The target is a HEAT repeat domain-containing protein from Rothia: MGEELKRVVAYKLLSADRDTVIDGLMEMVFAVGDVTWVSEQLCEQADSADTGVSSLAITCFGHLAQLHQQVGDTSRIFQLLRDKHRSPVPDIRGAAEDAMEDISVFMGIDLRKK

The starting antibody Fv, with its heavy chain (HC) and light chain (LC) each numbered sequentially, is: VH: QVQLVQSGAEVKKPGASVKVSCKASGYTFKDYAINWMRQAPGQGLEWMGWIYALVEHTKYADKFQGRVTFTLDTSISTAYMELSRLRSDDTAVYYCARRSLLGMHLRYWGQGTLVTVSS VL: DVVMTQSPLSLPVTLGQPASISCRSSQSVEDPDIFVEMHWYLQKPGQSPQLLIYKISNRASGVPDRFSGSGSGTDFTLKISRVEAEDVGVYYCMQTNIFSATFGQGTKLEIK

Modelled complex:
């Protein structure tokens, strides 16, 4: 049952059409309950060459924190966010800062401290 | 406080277009979707679609697909709804409303814009 | 398309008495493959709609505790424990997913 939604999302995330990829990101964050699986997909999309896609994917870790009070593998995800916070690309840095703030508010973890 | 302030009433002839504005304040505009609804006189609420400001992503209800366009001007925190090829049954109060981050519910609504279509 | 059916469509109530409004959805909120939320709004005469209840049972800020929401699957209920004059208006349920929303037809609450 939940596996069909994951297949639909996975197919959308492989699309060459930007709007289809955005639909997939929104669908998995709000509709797929498997946080670990969603988090793995977000990690892949966070490296997209399309900064609209990658910044949305990074922002979505904040949405996971808000919706589920977890983000998946915290060791991997927290390091990813720290790396993106140092990006030369302003939209990527901003998305990382927003996600870190959401994690602080909804999970009580301050990633900006060592 | 979060506020959505809409443009004033419009009177249009059949076949024309109308563009209703919705100016937002009190929050980070790019982070939230703006939904559009309408309500014909004496009738219920009808959802028209939404626009998500972060990536300017849109969804339109099937009934309005091809006649409605949502746009943004993020520099002035304003959303727009344009409805084309107006008919008399498009006479309605049009509302914008902001979606919550905590769900898909519409916490903040504009005051409404009456659009009257008559010959 | 999702269909939302409210009943009753007209609800005359004596002040101080309880009121109950039902909403039925063509799509279940308990389907694990489908993301769906259910909300309630009140439109007082001459006003914009206002949020009452979100996600079935959560009262919005400033909503009196005489309002409560419940339900599961396809069947949802809004209850008012004691109707007051300020509760007059049209009540709408709304079902949403990420991509769309659908309102019920509305229930007009009036004081007898």
């Amino acid at each position: 049952m939940g596996e069909e939604l994951k297949r639909v999302v996975a197919y959308k995330l492989l699309s060459a059409d930007r709007d289809t990829v955005i639909d997939g990101l929104m669908e998995m964050v709000f509709a797929v309950g498997d946080v670990t699986w969603v988090s793995e997909q977000l990690c892949e999309q966070a490296d997209s060459a399309d900064t609209g896609v990658s910044s949305l994917a990074i922002t979505c870790f904040g949405h996971l924190a808000q919706l589920h009070q977890q983000v998946g593998d915290t060791s991997r995800i927290f390091q990813l966010l720290r790396d993106k916070h140092r990006s030369p690309v302003p939209d990527i840095r901003g998305a990382a800062e927003d996600a870190m703030e959401d994690i602080s508010v909804f999970m009580g973890i301050d990633l900006r401290k060592k | 406080q979060v506020q959505l302030v809409q443009s004033g009433a419009e009177v249009k002839k059949p076949g024309a277009s109308v563009k209703v504005s919705c100016k937002a304040s009190g929050y980070t505009f790019k982070d939230y979707a703006i939904n559009w609804m309408r309500q014909a006189p004496g009738q219920g609420l009808e959802w028209m679609g939404w626009i998500y400001a972060l990536v300017e992503h849109t969804k339109y209800a099937d009934k309005f697909q091809g006649r409605v366009t949502f746009t943004l001007d993020t520099s002035i925190s304003t959303a727009y709804m344009e409805l084309s090829r107006l008919r008399s049954d498009d006479t309605a109060v049009y509302y914008c409303a902001r979606r919550s981050l905590l769900g898909m519910h519409l916490r903040y609504w504009g005051q409404g814009t009456l659009v009257t279509v008559s010959s | 398309d999702v269909v939302m059916t409210q009943s009753p469509l007209s609800l005359p109530v004596t002040l101080g008495q309880p009121a109950s409004i039902s909403c039925r959805s063509s799509q279940s909120v308990e389907d694990p493959d489908i993301f769906v939320e259910m909300h309630w709004y009140l439109q007082k005469p001459g006003q914009s709609p206002q949020l009452l209840i979100y996600k079935i049972s959560n009262r919005a800020s400033g909503v009196p505790d005489r309002f409560s929401g419940s339900g599961s699957g396809t069947d949802f209920t809004l209850k008012i424990s004691r109707v007051e004059a300020e509760d007059v208006g049209v009540y709408y349920c709304m079902q949403t997913n990420i991509f769309s929303a659908t309102f019920g037809q509305g229930t007009k609450l009036e004081i007898k």

All structures and outcomes here are computed rather than measured, with each effect judged by comparing the scores of predicted interfaces.

The first variant changes LC Phe35 to Asn in CDR-L1, and computed binding goes down. In the starting design, the phenylalanine rests against target Phe30 and Ala31, whereas the variant cannot be placed with confidence. A small polar amide probably makes a poor partner for this hydrophobic patch. The starting design remains the current lead.

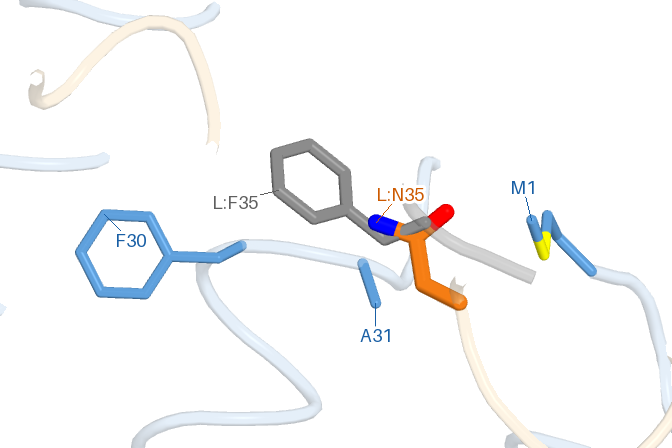
LC Phe35 to Asn, with the old side chain in gray, the new one in orange, and target Met1, Phe30 and Ala31 in blue. Here and below, any dashes link polar atoms that lie close in one sampled model; some don't hold up in repeat predictions, and the text doesn't count them.

LC Ile98 to Trp, in CDR-L3, is expected to hurt. Isoleucine fits against target Met26, Glu27 and Phe30, and with tryptophan the binding geometry becomes uncertain. Both side chains are hydrophobic, so the likely difficulty is fitting a broad, rigid indole against this helix.

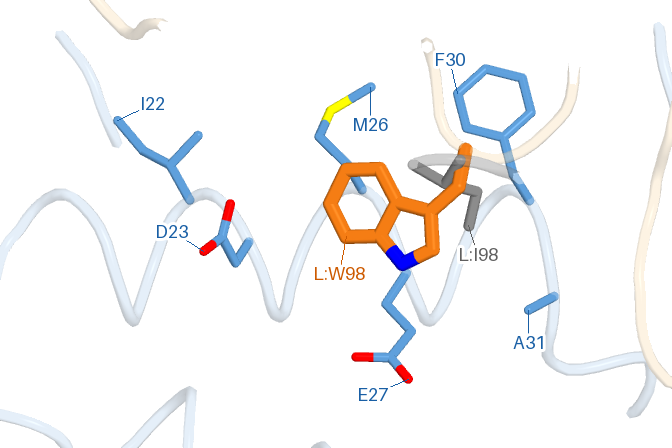
LC Ile98 to Trp beside target Ile22, Asp23, Met26, Glu27, Phe30 and Ala31.

Pairing HC Tyr52 to His with LC Phe35 to Leu gives a variant that is far inferior by the score. The tyrosine, in CDR-H2, lies against target Met26 and Leu56, so the mutations shrink aromatic side chains at two hydrophobic patches. No reliable pose emerges, and the loss cannot be divided between them.

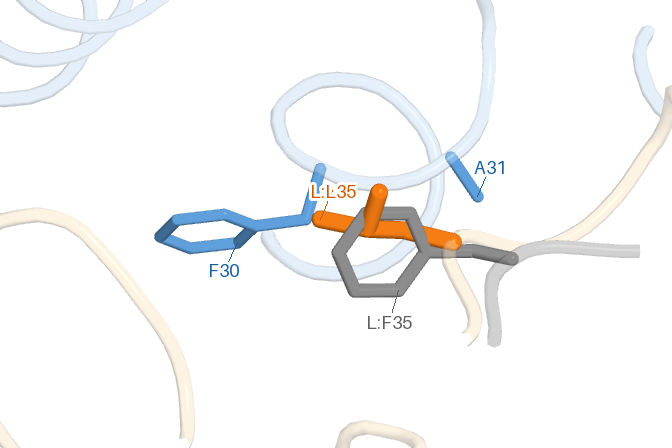
LC Phe35 to Leu, shown with target Phe30 and Ala31.

On its own, LC Phe35 to Val is expected to reduce affinity. The contacts with target Phe30 and Ala31 give way to an uncertain placement. Valine is nonpolar but short, which suggests that this position needs reach as well as hydrophobic character.

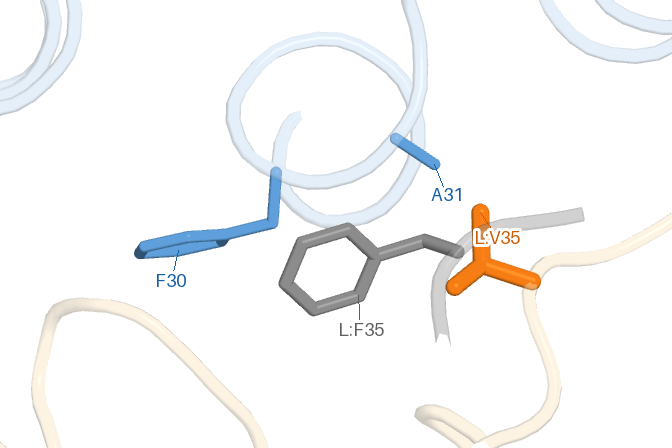
LC Phe35 to Val next to target Phe30 and Ala31.

With HC Tyr52 to Asn and HC Leu101 to Val, computed binding drops sharply. In the current lead, the tyrosine covers target Met26 and Leu56, while the CDR-H3 leucine meets target His63 and Gln66. Shorter side chains may fail to reach these surfaces, although the modelled complex is too uncertain to show which change matters more.

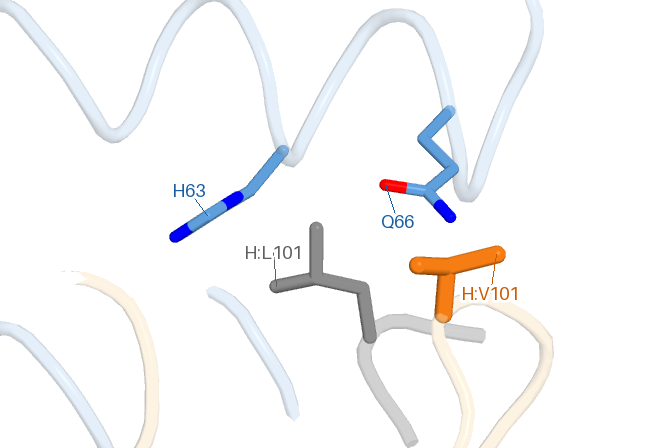
HC Leu101 to Val, with target His63 and Gln66.

The CDR-L3 pair LC Ile98 to Val and LC Phe99 to Lys is predicted to be harmful. The original residues together cover target Asp23, Met26, Glu27 and Phe30, and their replacements have no dependable placement. Lysine might seem a natural partner for the two acids, but any attraction apparently fails to make up for the packing of the original pair.

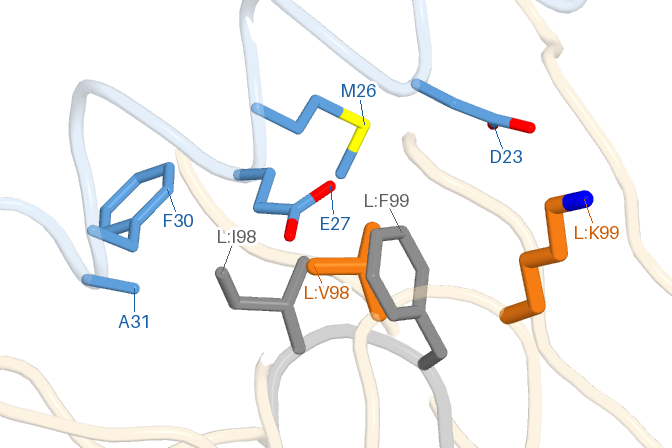
LC Ile98 to Val and LC Phe99 to Lys near target Asp23, Met26, Glu27, Phe30 and Ala31.

A variant carrying HC Ala33 to Val and LC Pro32 to Gly is superior by the score and becomes the current lead. HC position 33, in CDR-H1, makes no stable target contact with either side chain, and the CDR-L1 glycine gives up the proline's contact with target Met1. Elsewhere, HC Leu102 gains contacts with target His63 and Leu67, while HC Tyr52 loses target Met26. The loops may be settling differently, but neither mutation can be credited alone.

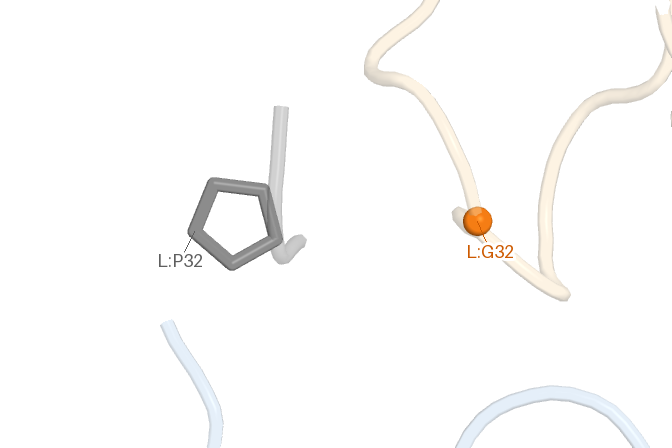
LC Pro32 to Gly, with no target residue close enough to draw.

HC Gly103 to Glu, in CDR-H3, is expected to help, and it is carried forward into the current lead. Neither residue touches the target consistently, so the contacts do not explain the gain. Replacing a flexible glycine could restrain the loop bearing HC Leu101 and Leu102, though that is conjecture.

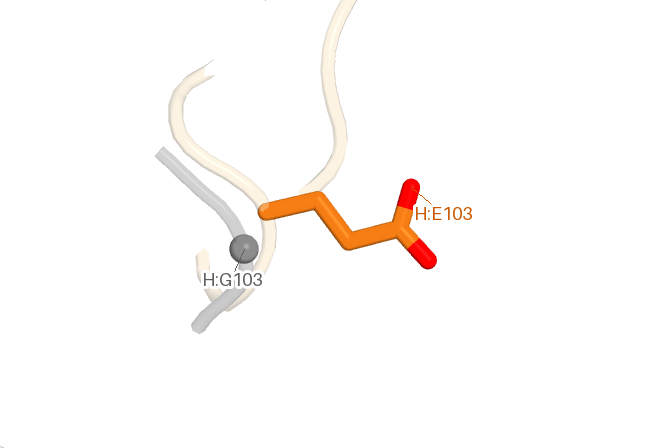
HC Gly103 to Glu, with no target residue near enough to appear.

Together, LC Phe35 to Ile and LC Ile98 to Leu are predicted to be harmless but bring no clear gain, so the current lead is unchanged. The new isoleucine keeps the contacts with target Phe30 and Ala31, and the leucine keeps those with target Met26, Glu27 and Phe30. In this background, a suitably sized hydrophobic side chain seems sufficient at each position, even without an aromatic ring.

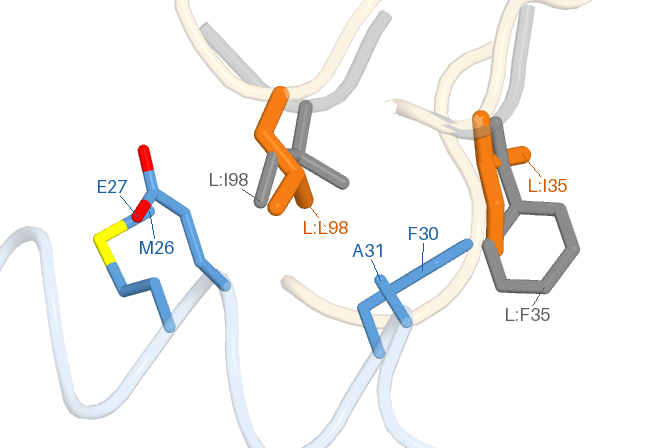
LC Ile98 to Leu and LC Phe35 to Ile, with target Met26, Glu27, Phe30 and Ala31.

LC Ile98 to Arg combined with LC Phe99 to His is expected to reduce affinity greatly. In the current lead, the isoleucine touches target Met26, Glu27 and Phe30, and the phenylalanine touches target Asp23, Met26 and Glu27. The variant yields no trustworthy pose. Despite the nearby acids, this surface again appears to favor nonpolar packing over positive charge.

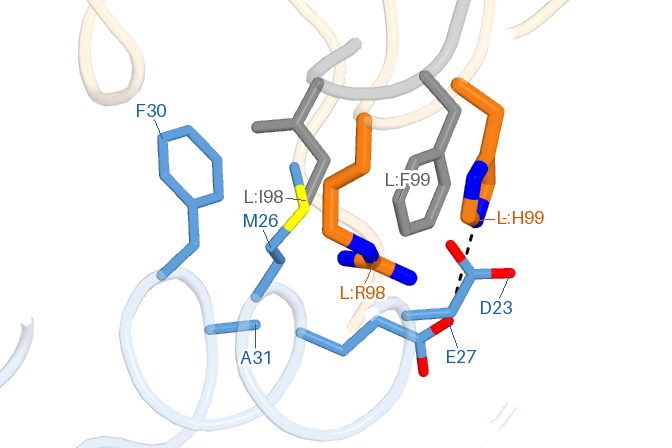
LC Ile98 to Arg and LC Phe99 to His beside target Asp23, Met26, Glu27, Phe30 and Ala31.

When LC Glu30 to Leu, LC Asp31 to Glu and LC Glu37 to Phe are made together, computed binding goes up, and all three join the current lead. None of these CDR-L1 positions holds a steady target contact before or after, leaving no direct explanation. Removing two negative charges might ease repulsion from the acidic target, or the loop might be better supported.

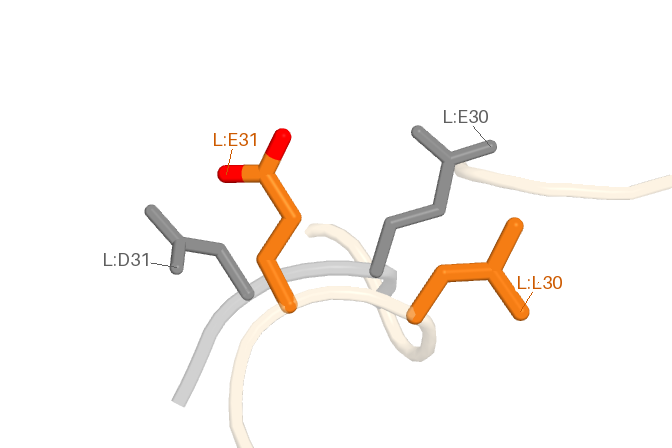
LC Asp31 to Glu and LC Glu30 to Leu, with no target residue within drawing distance.

The combination of HC His57 to Leu, LC Ile98 to Arg and LC Phe99 to Tyr is predicted to be very harmful. The CDR-H2 histidine hydrogen-bonds to target Asp19 and Asp23, which a leucine side chain cannot do. Arginine also brings charge to a position facing target Met26 and Phe30, and tyrosine adds a hydroxyl next door. Any of these could contribute, and the new contacts cannot be modelled reliably.

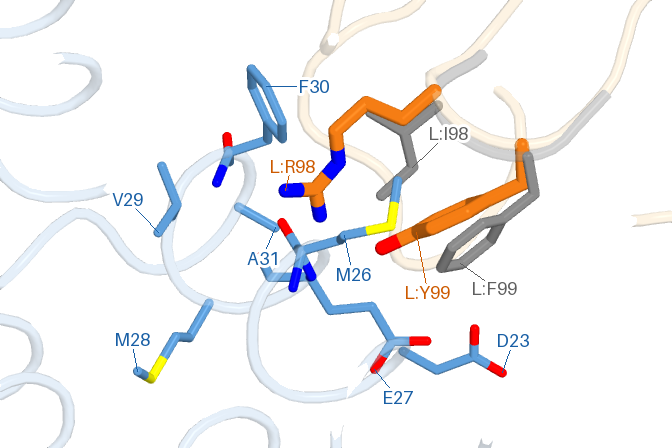
LC Ile98 to Arg and LC Phe99 to Tyr, with target Asp23 and the stretch from Met26 to Ala31.

HC His57 to Gln alone is inferior by the score. Like histidine, glutamine touches target Ile22 and hydrogen-bonds to target Asp23, but it bonds to the backbone of target Asp19 and no longer packs against that residue. HC Trp50 and LC Phe99 also lose contact with target Met26. The histidine ring may therefore combine hydrogen bonding with a shape that keeps neighboring contacts seated.

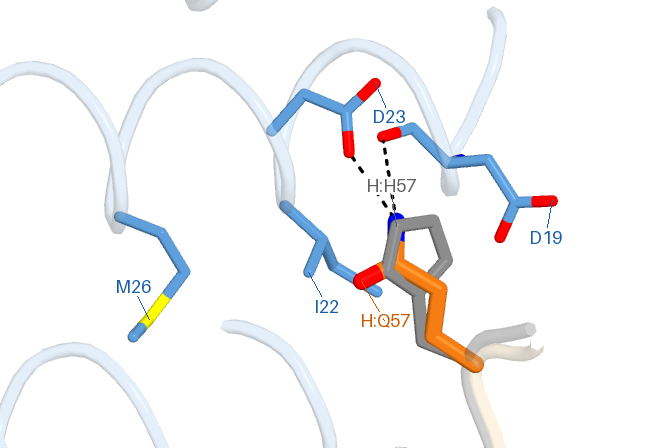
HC His57 to Gln among target Asp19, Ile22, Asp23 and Met26.

Making HC Leu54 to Ile alongside LC Ile34 to Tyr is expected to hurt. The CDR-H2 residue trades its contact with target Leu56 for one with target Thr59. In CDR-L1, isoleucine only grazes target Phe30, and tyrosine merely brushes target Glu27 and Ala31. Losing the leucine-to-leucine packing is a plausible cause, but this variant does not isolate it.

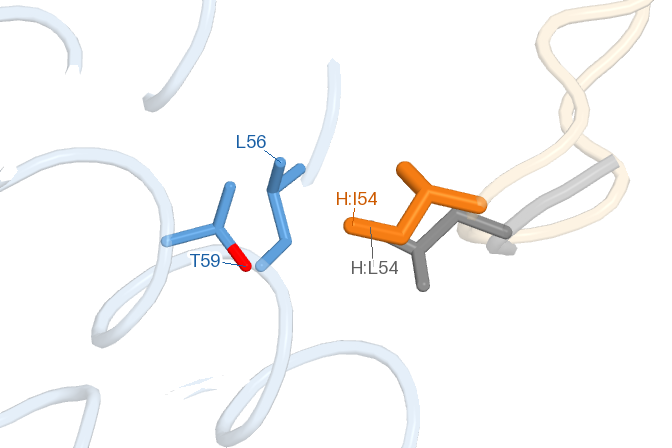
HC Leu54 to Ile, shown with target Leu56 and Thr59.

With HC Asp31 to Arg, HC Tyr52 to Pro and HC Leu102 to Asp, computed binding falls steeply. Arginine could in principle relieve the repulsion between HC Asp31 and target Asp98. However, proline removes the ring resting on target Leu56 and constrains the backbone, while aspartate puts a charge where leucine meets target Phe30, His63 and Gln66. The resulting pose is uncertain, and any benefit of the arginine cannot be separated out.

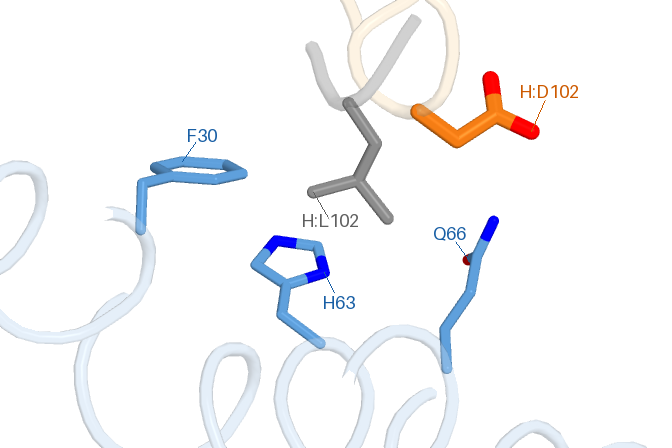
HC Leu102 to Asp near target Phe30, His63 and Gln66.

HC His57 to Phe plus LC Phe35 to Arg is far inferior to the current lead by the score. Phenylalanine retains a ring but cannot make histidine's hydrogen bonds to target Asp19 and Asp23, and arginine replaces a hydrophobic partner of target Phe30. Both may be costly, though the variant has no convincing placement to inspect.

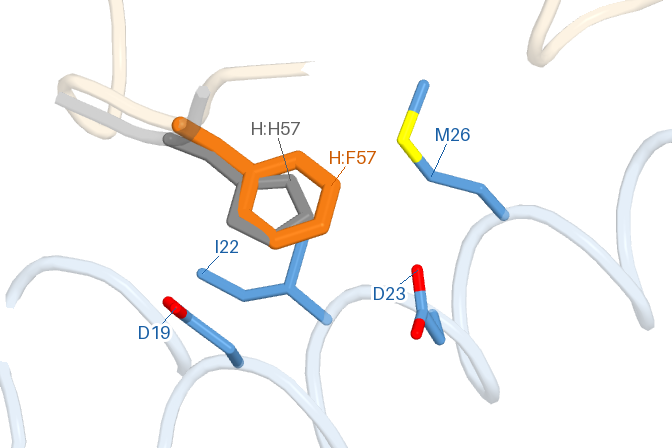
HC His57 to Phe beside target Asp19, Ile22, Asp23 and Met26.

The best design overall carries HC Ala33 to Val, HC Gly103 to Glu, LC Glu30 to Leu, LC Asp31 to Glu, LC Pro32 to Gly and LC Glu37 to Phe. It is far superior to the start by the score, and its interface is predicted with moderate confidence. Its sequence is: VH: QVQLVQSGAEVKKPGASVKVSCKASGYTFKDYVINWMRQAPGQGLEWMGWIYALVEHTKYADKFQGRVTFTLDTSISTAYMELSRLRSDDTAVYYCARRSLLEMHLRYWGQGTLVTVSS VL: DVVMTQSPLSLPVTLGQPASISCRSSQSVLEGDIFVFMHWYLQKPGQSPQLLIYKISNRASGVPDRFSGSGSGTDFTLKISRVEAEDVGVYYCMQTNIFSATFGQGTKLEIK

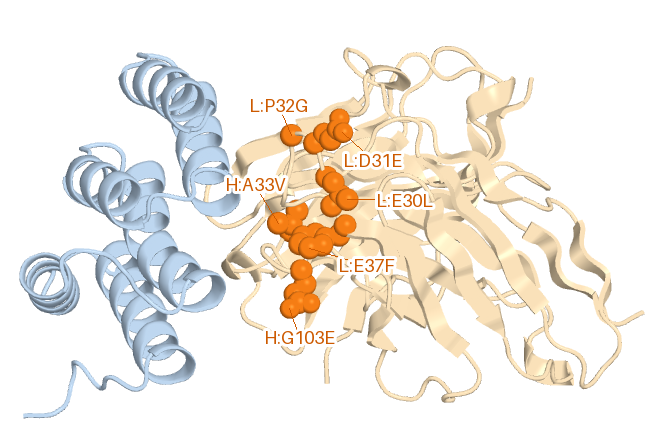
The whole final complex, with the target in pale blue, the binder in pale orange, and side chains that differ from the start as orange spheres.

Against this target, the predictions favor broad hydrophobic coverage of its helices. LC Phe35, LC Ile98, LC Phe99 and HC Trp50 cover the area around target Met26 and Phe30, with isoleucine at LC 35 and leucine at LC 98 tolerated as a pair. HC Tyr52, Leu54 and Val55 gather around target Leu56, while HC Leu101 and Leu102 cover the region of target His63 and Gln66. On the polar side, histidine is favored at HC 57 for bonding to target Asp19 and Asp23. HC Lys59 and Lys30 form modelled salt bridges to target Asp23 and Asp91, respectively, although no variant tests them.

The predictions disfavor short or polar side chains at LC 35 and tryptophan at LC 98. On the less direct evidence of combined mutations, they also disfavor replacing HC Tyr52 or putting charge at LC 35, LC 98, LC 99 or HC 102. The computed gains come from loop positions with little or no direct target contact, so the favored approach is to preserve the hydrophobic contacts and the histidine while varying the loop residues around them.